# Side-chain swaps in a minibinder against a Bacillales DUF4280 protein

The target, a DUF4280 domain-containing protein from Bacillales: MAQVVENLETESTEQEQFSYVVHGAIISCEHGSHLNYLNLPQDHGVYIKGKAVMNVGDRNPENIPTFGVCLQLKKPCTPVCSIDWLEGMENVNVEGKQALLNRCHTQCSAGGGKIDIVHDGQEELEIPIQGF

The starting minibinder, 73 residues long: QLYLRDVPYDGREVTVELHRPHAPDVSFVLESVREEPDGRVYDLRMVEDGDIFEFSDADAANHRVISIDPNAR

Co-folded model of the target and the binder:
């Protein structure tokens, strides 16, 4: 009789779930008044279901638009990110940098807010951002 | 739902809630509205600390009305 215990241990390792982030992902800043989309005006040439995969270097103004109003600074949000996204895919590079994952985060140096990925962009959303 | 952008500004006291799926909701009282060439600008007083925040029309998309005081002037 096969040992059931070993099969259960294998299934528990599947709890580490993450997904690749593509152009059109949804991002947040903890001090922002609203969410926004992660942009990729020039893609890296890697695709999942026809959508361009992003990398951890995609944290510039052309990638990260405003989150509206910064509730920490009490003025319009202008994100400034000085570091690459953290916790990218360890063994997968996209154009020389780690692939961006939904677990990744960075930080706005202006308001100090953590910037997270709330949707990887791989599925089309029928609900507008405000309905998230 | 009724949103701030849809409320007529007739002197009644309007309280709105900014819903944020990534952080706690924040409540504001409408202090003033002005028209500018690029759209409306709202001055909203945060209920918690009394500070006034300026929101553009685009920035106010998620401010839901939670009360309108019919007796305010």
């Amino acid at each position: 009789m096969a040992q059931v215990v070993e099969n259960l241990e294998t299934e528990s390792t599947e709890q580490e779930q993450f997904s690749y982030v593509v152009h059109g992902a949804i991002i947040s800043c903890e001090h922002g008044s609203h969410l926004n989309y992660l942009n990729l005006p020039q893609d890296h040439g890697v695709y999942i279901k026809g959508k361009a995969v992003m990398n951890v270097g995609d944290r510039n103004p052309e990638n990260i638009p405003t989150f509206g109003v910064c509730l920490q600074l009490k003025k319009p949000c202008t994100p400034v990110c000085s570091i690459d996204w953290l916790e990218g895919m360890e063994n997968v590079n996209v154009e020389g940098k780690q692939a961006l994952l939904n677990r990744c985060h960075t930080q706005c140096s202006a308001g100090g807010g953590k910037i997270d990925i709330v949707h990887d962009g791989q599925e089309e959303l029928e609900i507008p951002i405000q309905g998230f | 739902q009724l949103y701030l952008r849809d409320v007529p500004y007739d002197g009644r006291e309007v309280t709105v809630e900014l819903h944020r799926p990534h952080a706690p909701d924040v409540s504001f009282v409408l202090e003033s509205v002005r028209e500018e060439p690029d759209g409306r600008v709202y001055d909203l007083r945060m209920v918690e600390d009394g500070d006034i925040f300026e929101f553009s029309d685009a920035d106010a998309a998620n401010h839901r009305v939670i009360s309108i005081d019919p007796n305010a002037r």

The site lies mostly in the target's loops. Binder residues Leu18, Arg20, Pro21 and His22 meet the target between Ser28 and Leu35. The binder's Asp49 and Asp51 pair with target Lys74, while its Phe53, Phe55 and Asp59 cover target Gly68, Val69 and Leu71. Binder Asn62 rests against target Gln130.

All structures and binding effects here are predicted by computation, not measured in experiments. Each round alters the parent sequence, meaning the best design so far, and every swap is in the binder.

Round 1. Problem: What follows from changing aspartate 49 to arginine and phenylalanine 55 to isoleucine? Solution: Computed binding goes down sharply. In the parent, loop residue Asp49 forms a salt bridge with target Lys74, and Phe55, on strand 4, lies against target Val69. The variant cannot be placed reliably. Charge repulsion and lost packing are both plausible, but their effects cannot be separated.

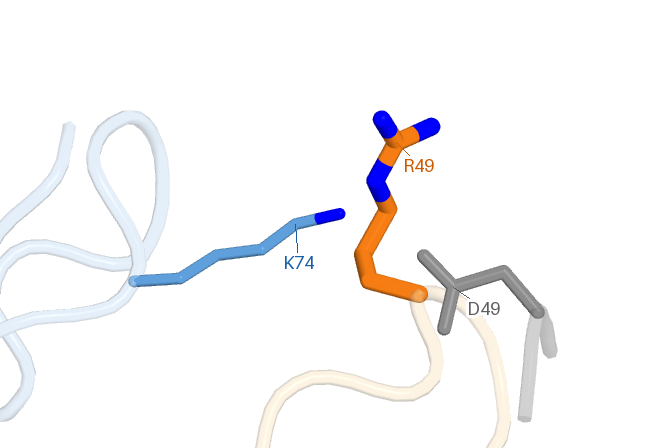
Aspartate 49 to arginine, overlaid on the parent's pose near target Lys74, with the old side chain gray, the new orange and the target blue. Here and below, any dashes link polar atoms that lie close in one sampled model; the description keeps to bonds found in a majority of the models.

Round 2. Problem: How does aspartate 51 to isoleucine, on strand 4, fare? Solution: It is far inferior by the score. Asp51 both touches target Lys74 and pairs with its charge. Isoleucine cannot make that salt bridge, which may be why no dependable binding mode emerges.

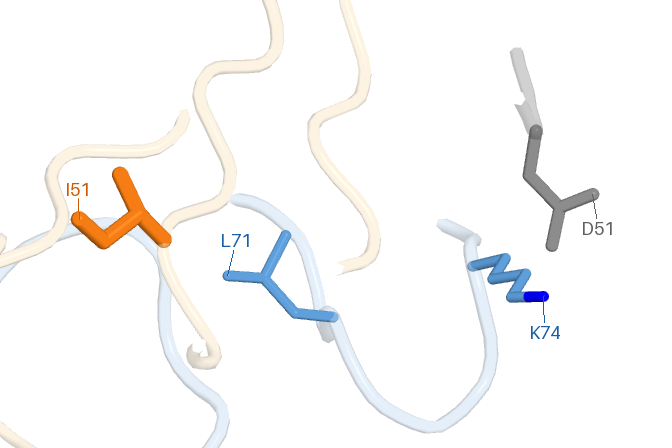
Aspartate 51 to isoleucine, overlaid on the parent's pose beside target Leu71 and Lys74.

Round 3. Problem: What about arginine 20 to methionine with alanine 61 to tyrosine? Solution: The pair underperforms in silico. Loop residue Arg20 hydrogen-bonds to the target's Gly32 backbone and lies along its Ser33 and Leu71, while Ala61, in helix 1, only grazes target Gln130. The new geometry is uncertain, and either the lost donor or the added bulk could be responsible.

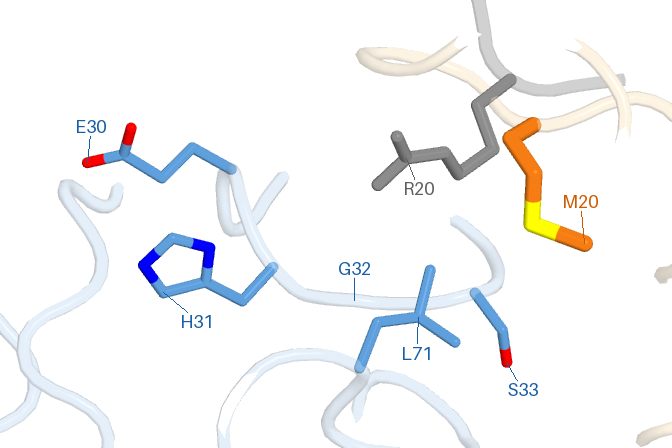
Arginine 20 to methionine, with target Gly32, Ser33 and Leu71.

Round 4. Problem: What does alanine 23 to leucine do? Solution: Computed binding goes down. This loop alanine only brushes target Glu30, and the variant has no clear placement. A larger side chain might crowd the loop, though the contacts do not show it.

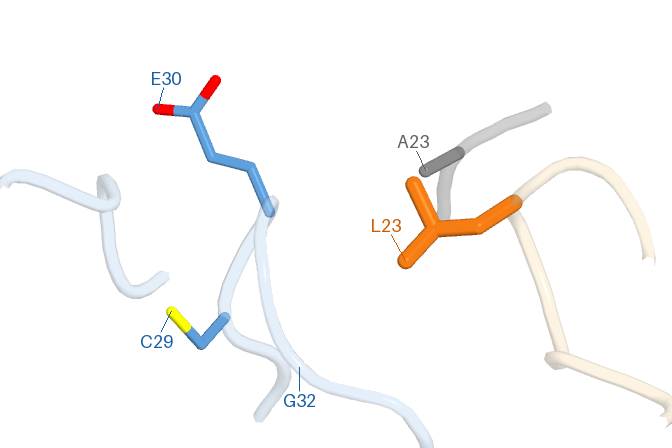
Alanine 23 to leucine, near target Cys29, Glu30 and Gly32.

Round 5. Problem: How does aspartate 59 to leucine, in helix 1, compare? Solution: It is superior by the score and becomes the parent sequence. Asp59 sits against target Gly68 and Val69; leucine keeps Gly68 and adds both packing and a backbone hydrogen bond with target His34. Elsewhere, binder Phe55 reaches target Ser33, and binder Asn62 hydrogen-bonds to the backbone of target Gln130. A nonpolar group is probably easier to bury here than an unpaired charge.

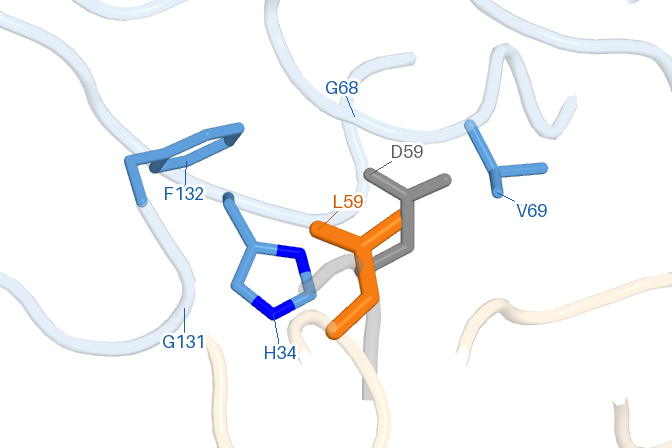
Aspartate 59 to leucine, among target His34, Gly68 and Val69.

Round 6. Problem: What is the effect of leucine 18 to asparagine, on strand 1? Solution: The variant underperforms badly in silico. Leu18 rests on target Ser33, whereas the asparagine version finds no convincing fit. Since the two are similar in size, nonpolar character is likely what counts.

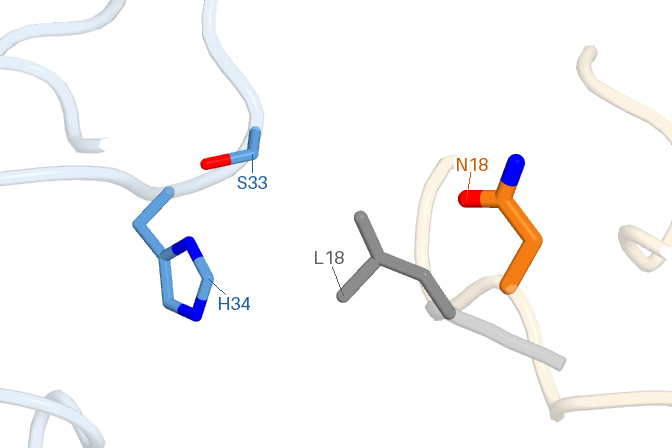
Leucine 18 to asparagine, overlaid on the parent's pose by target Ser33 and His34.

Round 7. Problem: What comes of phenylalanine 55 to threonine? Solution: Computed binding drops steeply. The ring spans target Ser33 and Val69, a reach that small, polar threonine presumably lacks. The variant's own contacts cannot be assigned with confidence.

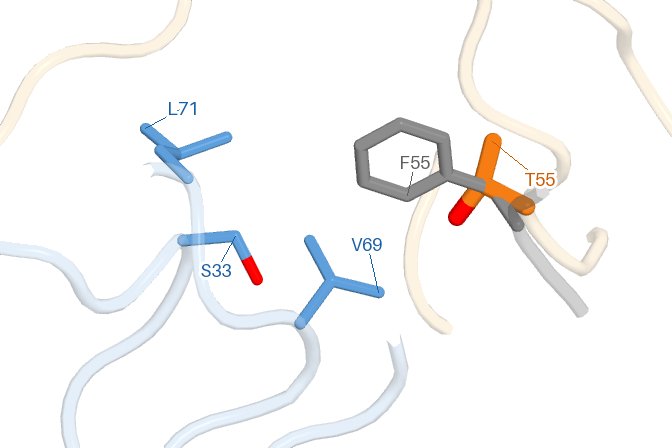
Phenylalanine 55 to threonine, with target Ser33, Val69 and Leu71.

Round 8. Problem: How does arginine 20 to lysine fare? Solution: By the score it is much inferior, with no trustworthy placement. Lysine keeps the charge, so the hydrogen bond to target Gly32 and the packing on target Ser33 and Leu71 seem to need arginine's flat guanidinium group.

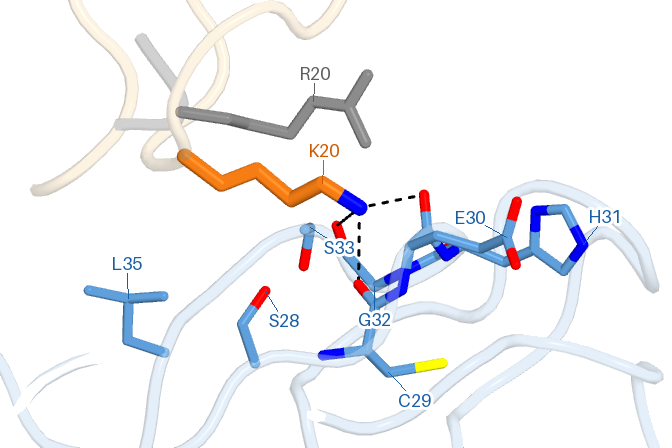
Arginine 20 to lysine, near target Glu30, Gly32 and Ser33.

Round 9. Problem: What does valine 26 to alanine, on strand 2, do? Solution: Computed binding goes far down. Val26 scarcely meets target Leu71, so direct contact explains little. The complex becomes uncertain, perhaps because valine supports the binder's own fold.

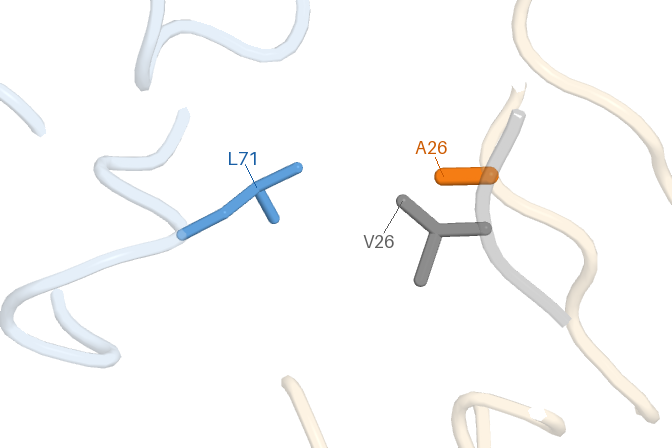
Valine 26 to alanine, beside target Leu71.

Round 10. Problem: What about arginine 20 to leucine? Solution: It underperforms heavily in silico, leaving the interface unresolved. Leucine offers nonpolar surface, but its side chain cannot donate a hydrogen bond to target Gly32. This again suggests a need for arginine's particular reach and bonding geometry.

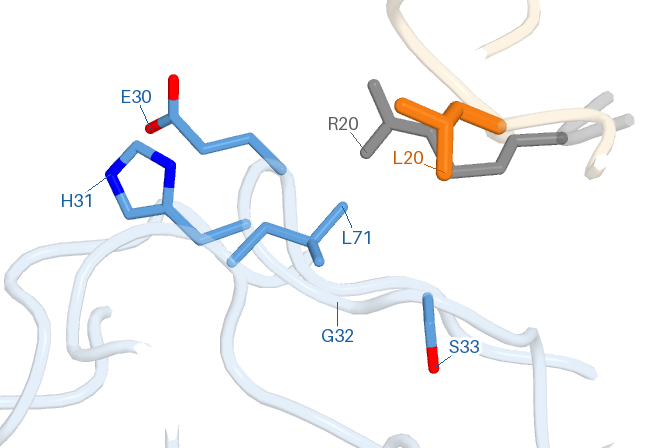
Arginine 20 to leucine, with target Gly32, Ser33 and Leu71.

Round 11. Problem: How does asparagine 62 to phenylalanine, in helix 1, compare? Solution: The swap is inferior by the score. Phenylalanine still touches target Gln130 and adds target His34, but loses the hydrogen bond to the Gln130 backbone. The extra packing apparently does not repay that loss.

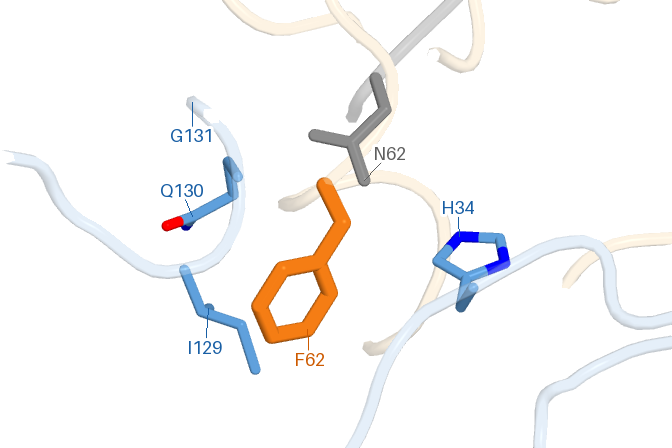
Asparagine 62 to phenylalanine, near target His34, Gln130 and Gly131.

Round 12. Problem: What follows from aspartate 51 to glutamate? Solution: Computed binding falls a long way, and no reliable arrangement is found. Glutamate has the same charge but is one carbon longer, so the salt bridge with target Lys74 probably depends on exact positioning.

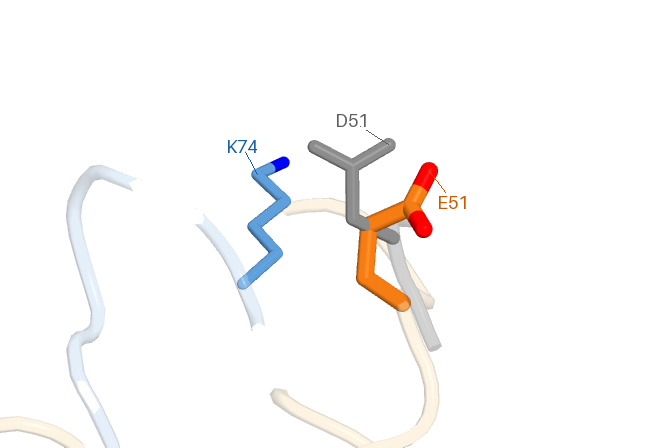
Aspartate 51 to glutamate, beside target Lys74.

Round 13. Problem: And aspartate 51 to proline? Solution: The result is far inferior by the score, with its placement in doubt. Proline removes the charge that pairs with target Lys74. It also lacks a backbone amide hydrogen and may distort strand 4.

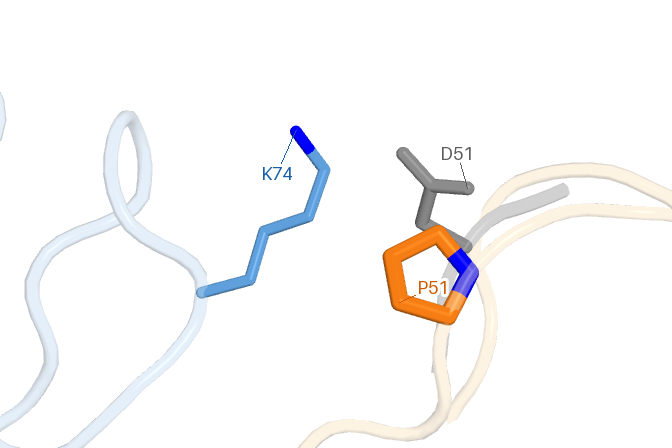
Aspartate 51 to proline, overlaid on the parent's pose near target Lys74.

Round 14. Problem: What do phenylalanine 53 to valine and glutamate 54 to aspartate do together? Solution: They underperform greatly in silico. On strand 4, Phe53 leans on target Leu71 and Lys74, while Glu54 just skims target Val69. The variant yields no credible complex, and this round alone cannot divide the blame.

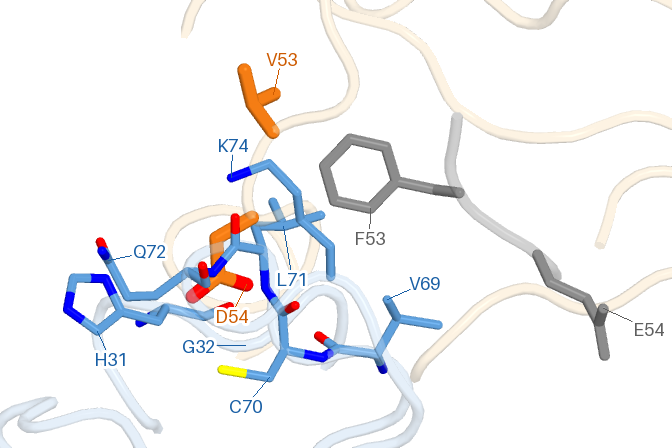
Phenylalanine 53 to valine and glutamate 54 to aspartate, overlaid on the parent's pose by target Val69, Leu71 and Lys74.

Round 15. Problem: What do phenylalanine 53 to valine and asparagine 62 to phenylalanine do together? Solution: Computed binding goes up sharply, and both swaps enter the parent sequence. Val53 keeps target Lys74 and trades target Leu71 for Val69. Phe62 gives up asparagine's hydrogen bond but covers target His34, Gln130 and Gly131, and binder Met46 now reaches target Lys74. Because Phe62 alone underperforms in round 11, valine appears to make the difference in this pairing, perhaps by letting the surfaces settle closer. Valine by itself is untested.

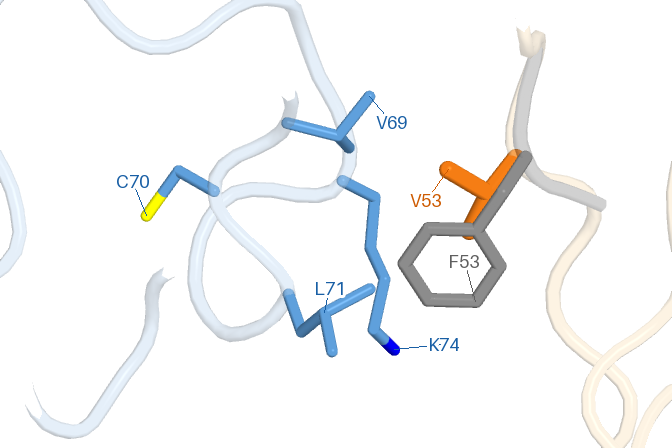
Phenylalanine 53 to valine, among target Val69, Leu71 and Lys74.

Round 16. Problem: How does glutamate 54 to aspartate fare on its own? Solution: It is much inferior by the score, and its docking is uncertain. The marginal contact of Glu54 with target Val69 does not explain this. Aspartate generally suits strands poorly, which could also account for round 14.

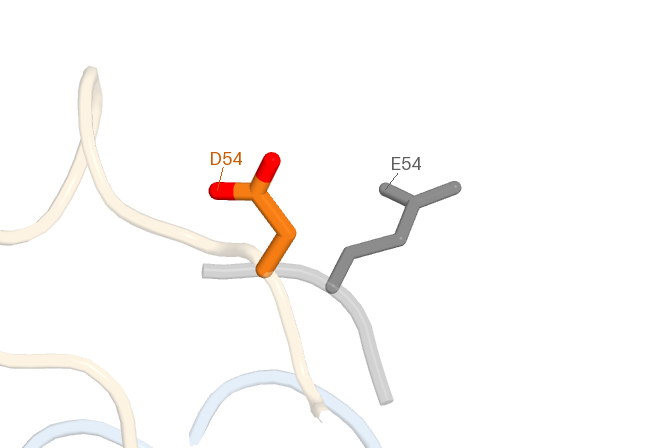
Glutamate 54 to aspartate, with no target residue near enough to draw.

Round 17. Problem: What comes of phenylalanine 28 to leucine, on strand 2? Solution: Computed binding drops markedly. Phe28 hardly touches target Leu71, and leucine makes no lasting contact, yet the binder shifts. Its Arg20 loses packing on target Ser33 and Leu71, and its His22 leaves target Ser28. New contacts from binder Leu18, Pro21 and Ala23 to target Leu71, Val118 and Glu30, respectively, do not compensate. The ring probably braces the binding face from behind.

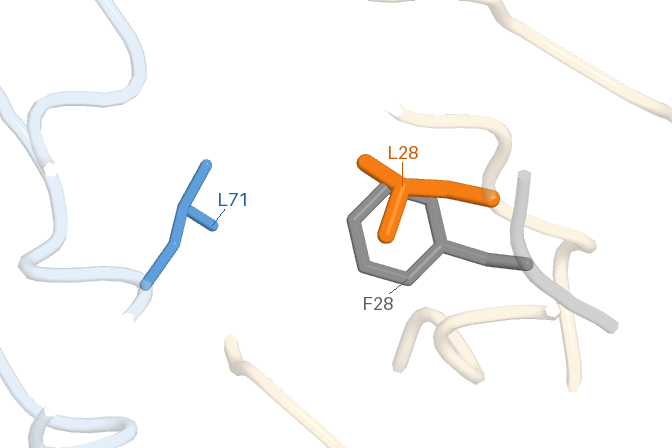
Phenylalanine 28 to leucine, beside target Leu71.

Round 18. Problem: What does leucine 59 to phenylalanine do? Solution: It underperforms in silico. Both residues touch target His34 and Gly68 and make the backbone hydrogen bond to His34, so the contacts leave the difference unexplained. The larger, rigid ring may fit less comfortably.

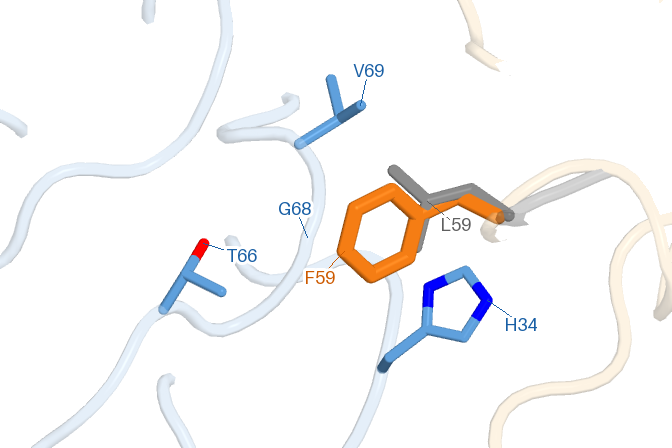
Leucine 59 to phenylalanine, with target His34, Gly68 and Val69.

Round 19. Problem: How does phenylalanine 62 to serine compare? Solution: Serine outperforms the parent sequence in silico and is kept. The ring only lies against target His34, Gln130 and Gly131, whereas serine hydrogen-bonds to His34 and Gln130 while staying in close contact with His34. As in round 11, polar bonding seems worth more here than bulk.

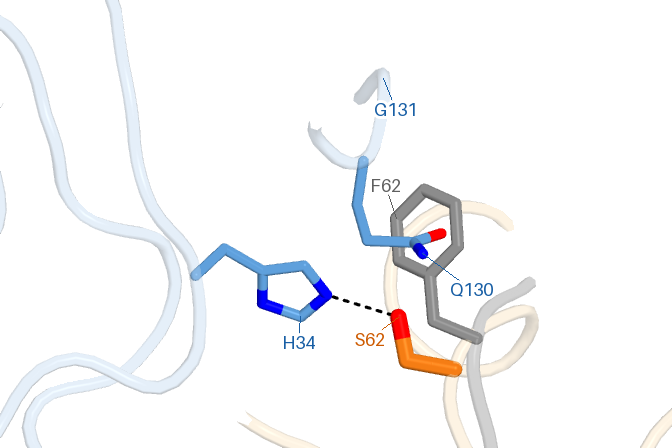
Phenylalanine 62 to serine, near target His34, Gln130 and Gly131.

The best design overall carries phenylalanine 53 to valine, aspartate 59 to leucine and asparagine 62 to serine. It is far superior to the start by the score, and its interface is predicted with confidence.

Its sequence: QLYLRDVPYDGREVTVELHRPHAPDVSFVLESVREEPDGRVYDLRMVEDGDIVEFSDALAASHRVISIDPNAR

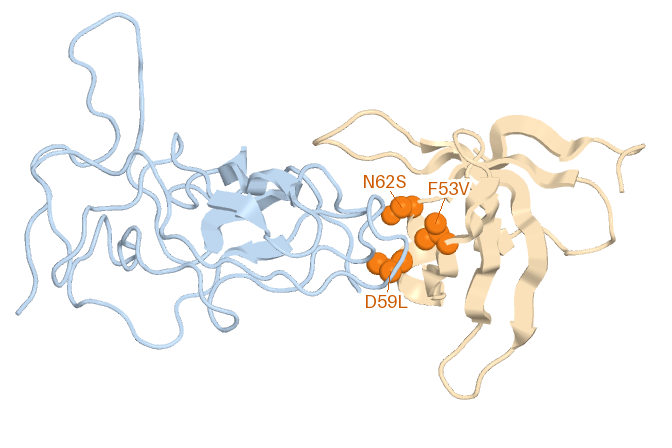
The final complex, with the target pale blue, the binder pale orange and side chains that differ from the start as orange spheres.

The predictions favor a binder that hydrogen-bonds to the target's backbone at Cys29, Glu30 and Gly32 through its own Arg20 and His22, although His22 is never varied. They also favor surrounding target Lys74 with binder Met46, Asp49, Asp51 and Val53, with aspartate specifically at 51. Nonpolar binder side chains suit the neighboring surface: Leu18 on target Ser33, Val53 and Phe55 on target Val69, and Leu59 on target His34, Gly68 and Phe132. At binder position 62, a small hydrogen-bonding residue is preferred for target His34 and Gln130.

In the binder, the predictions disfavor polar replacements at 18 and 55, extra bulk at 23, an aromatic ring at 59, and trimming Val26, Phe28 or Glu54, however little these touch the target. Even swaps that preserve charge at 20 and 51 sharply lower computed binding.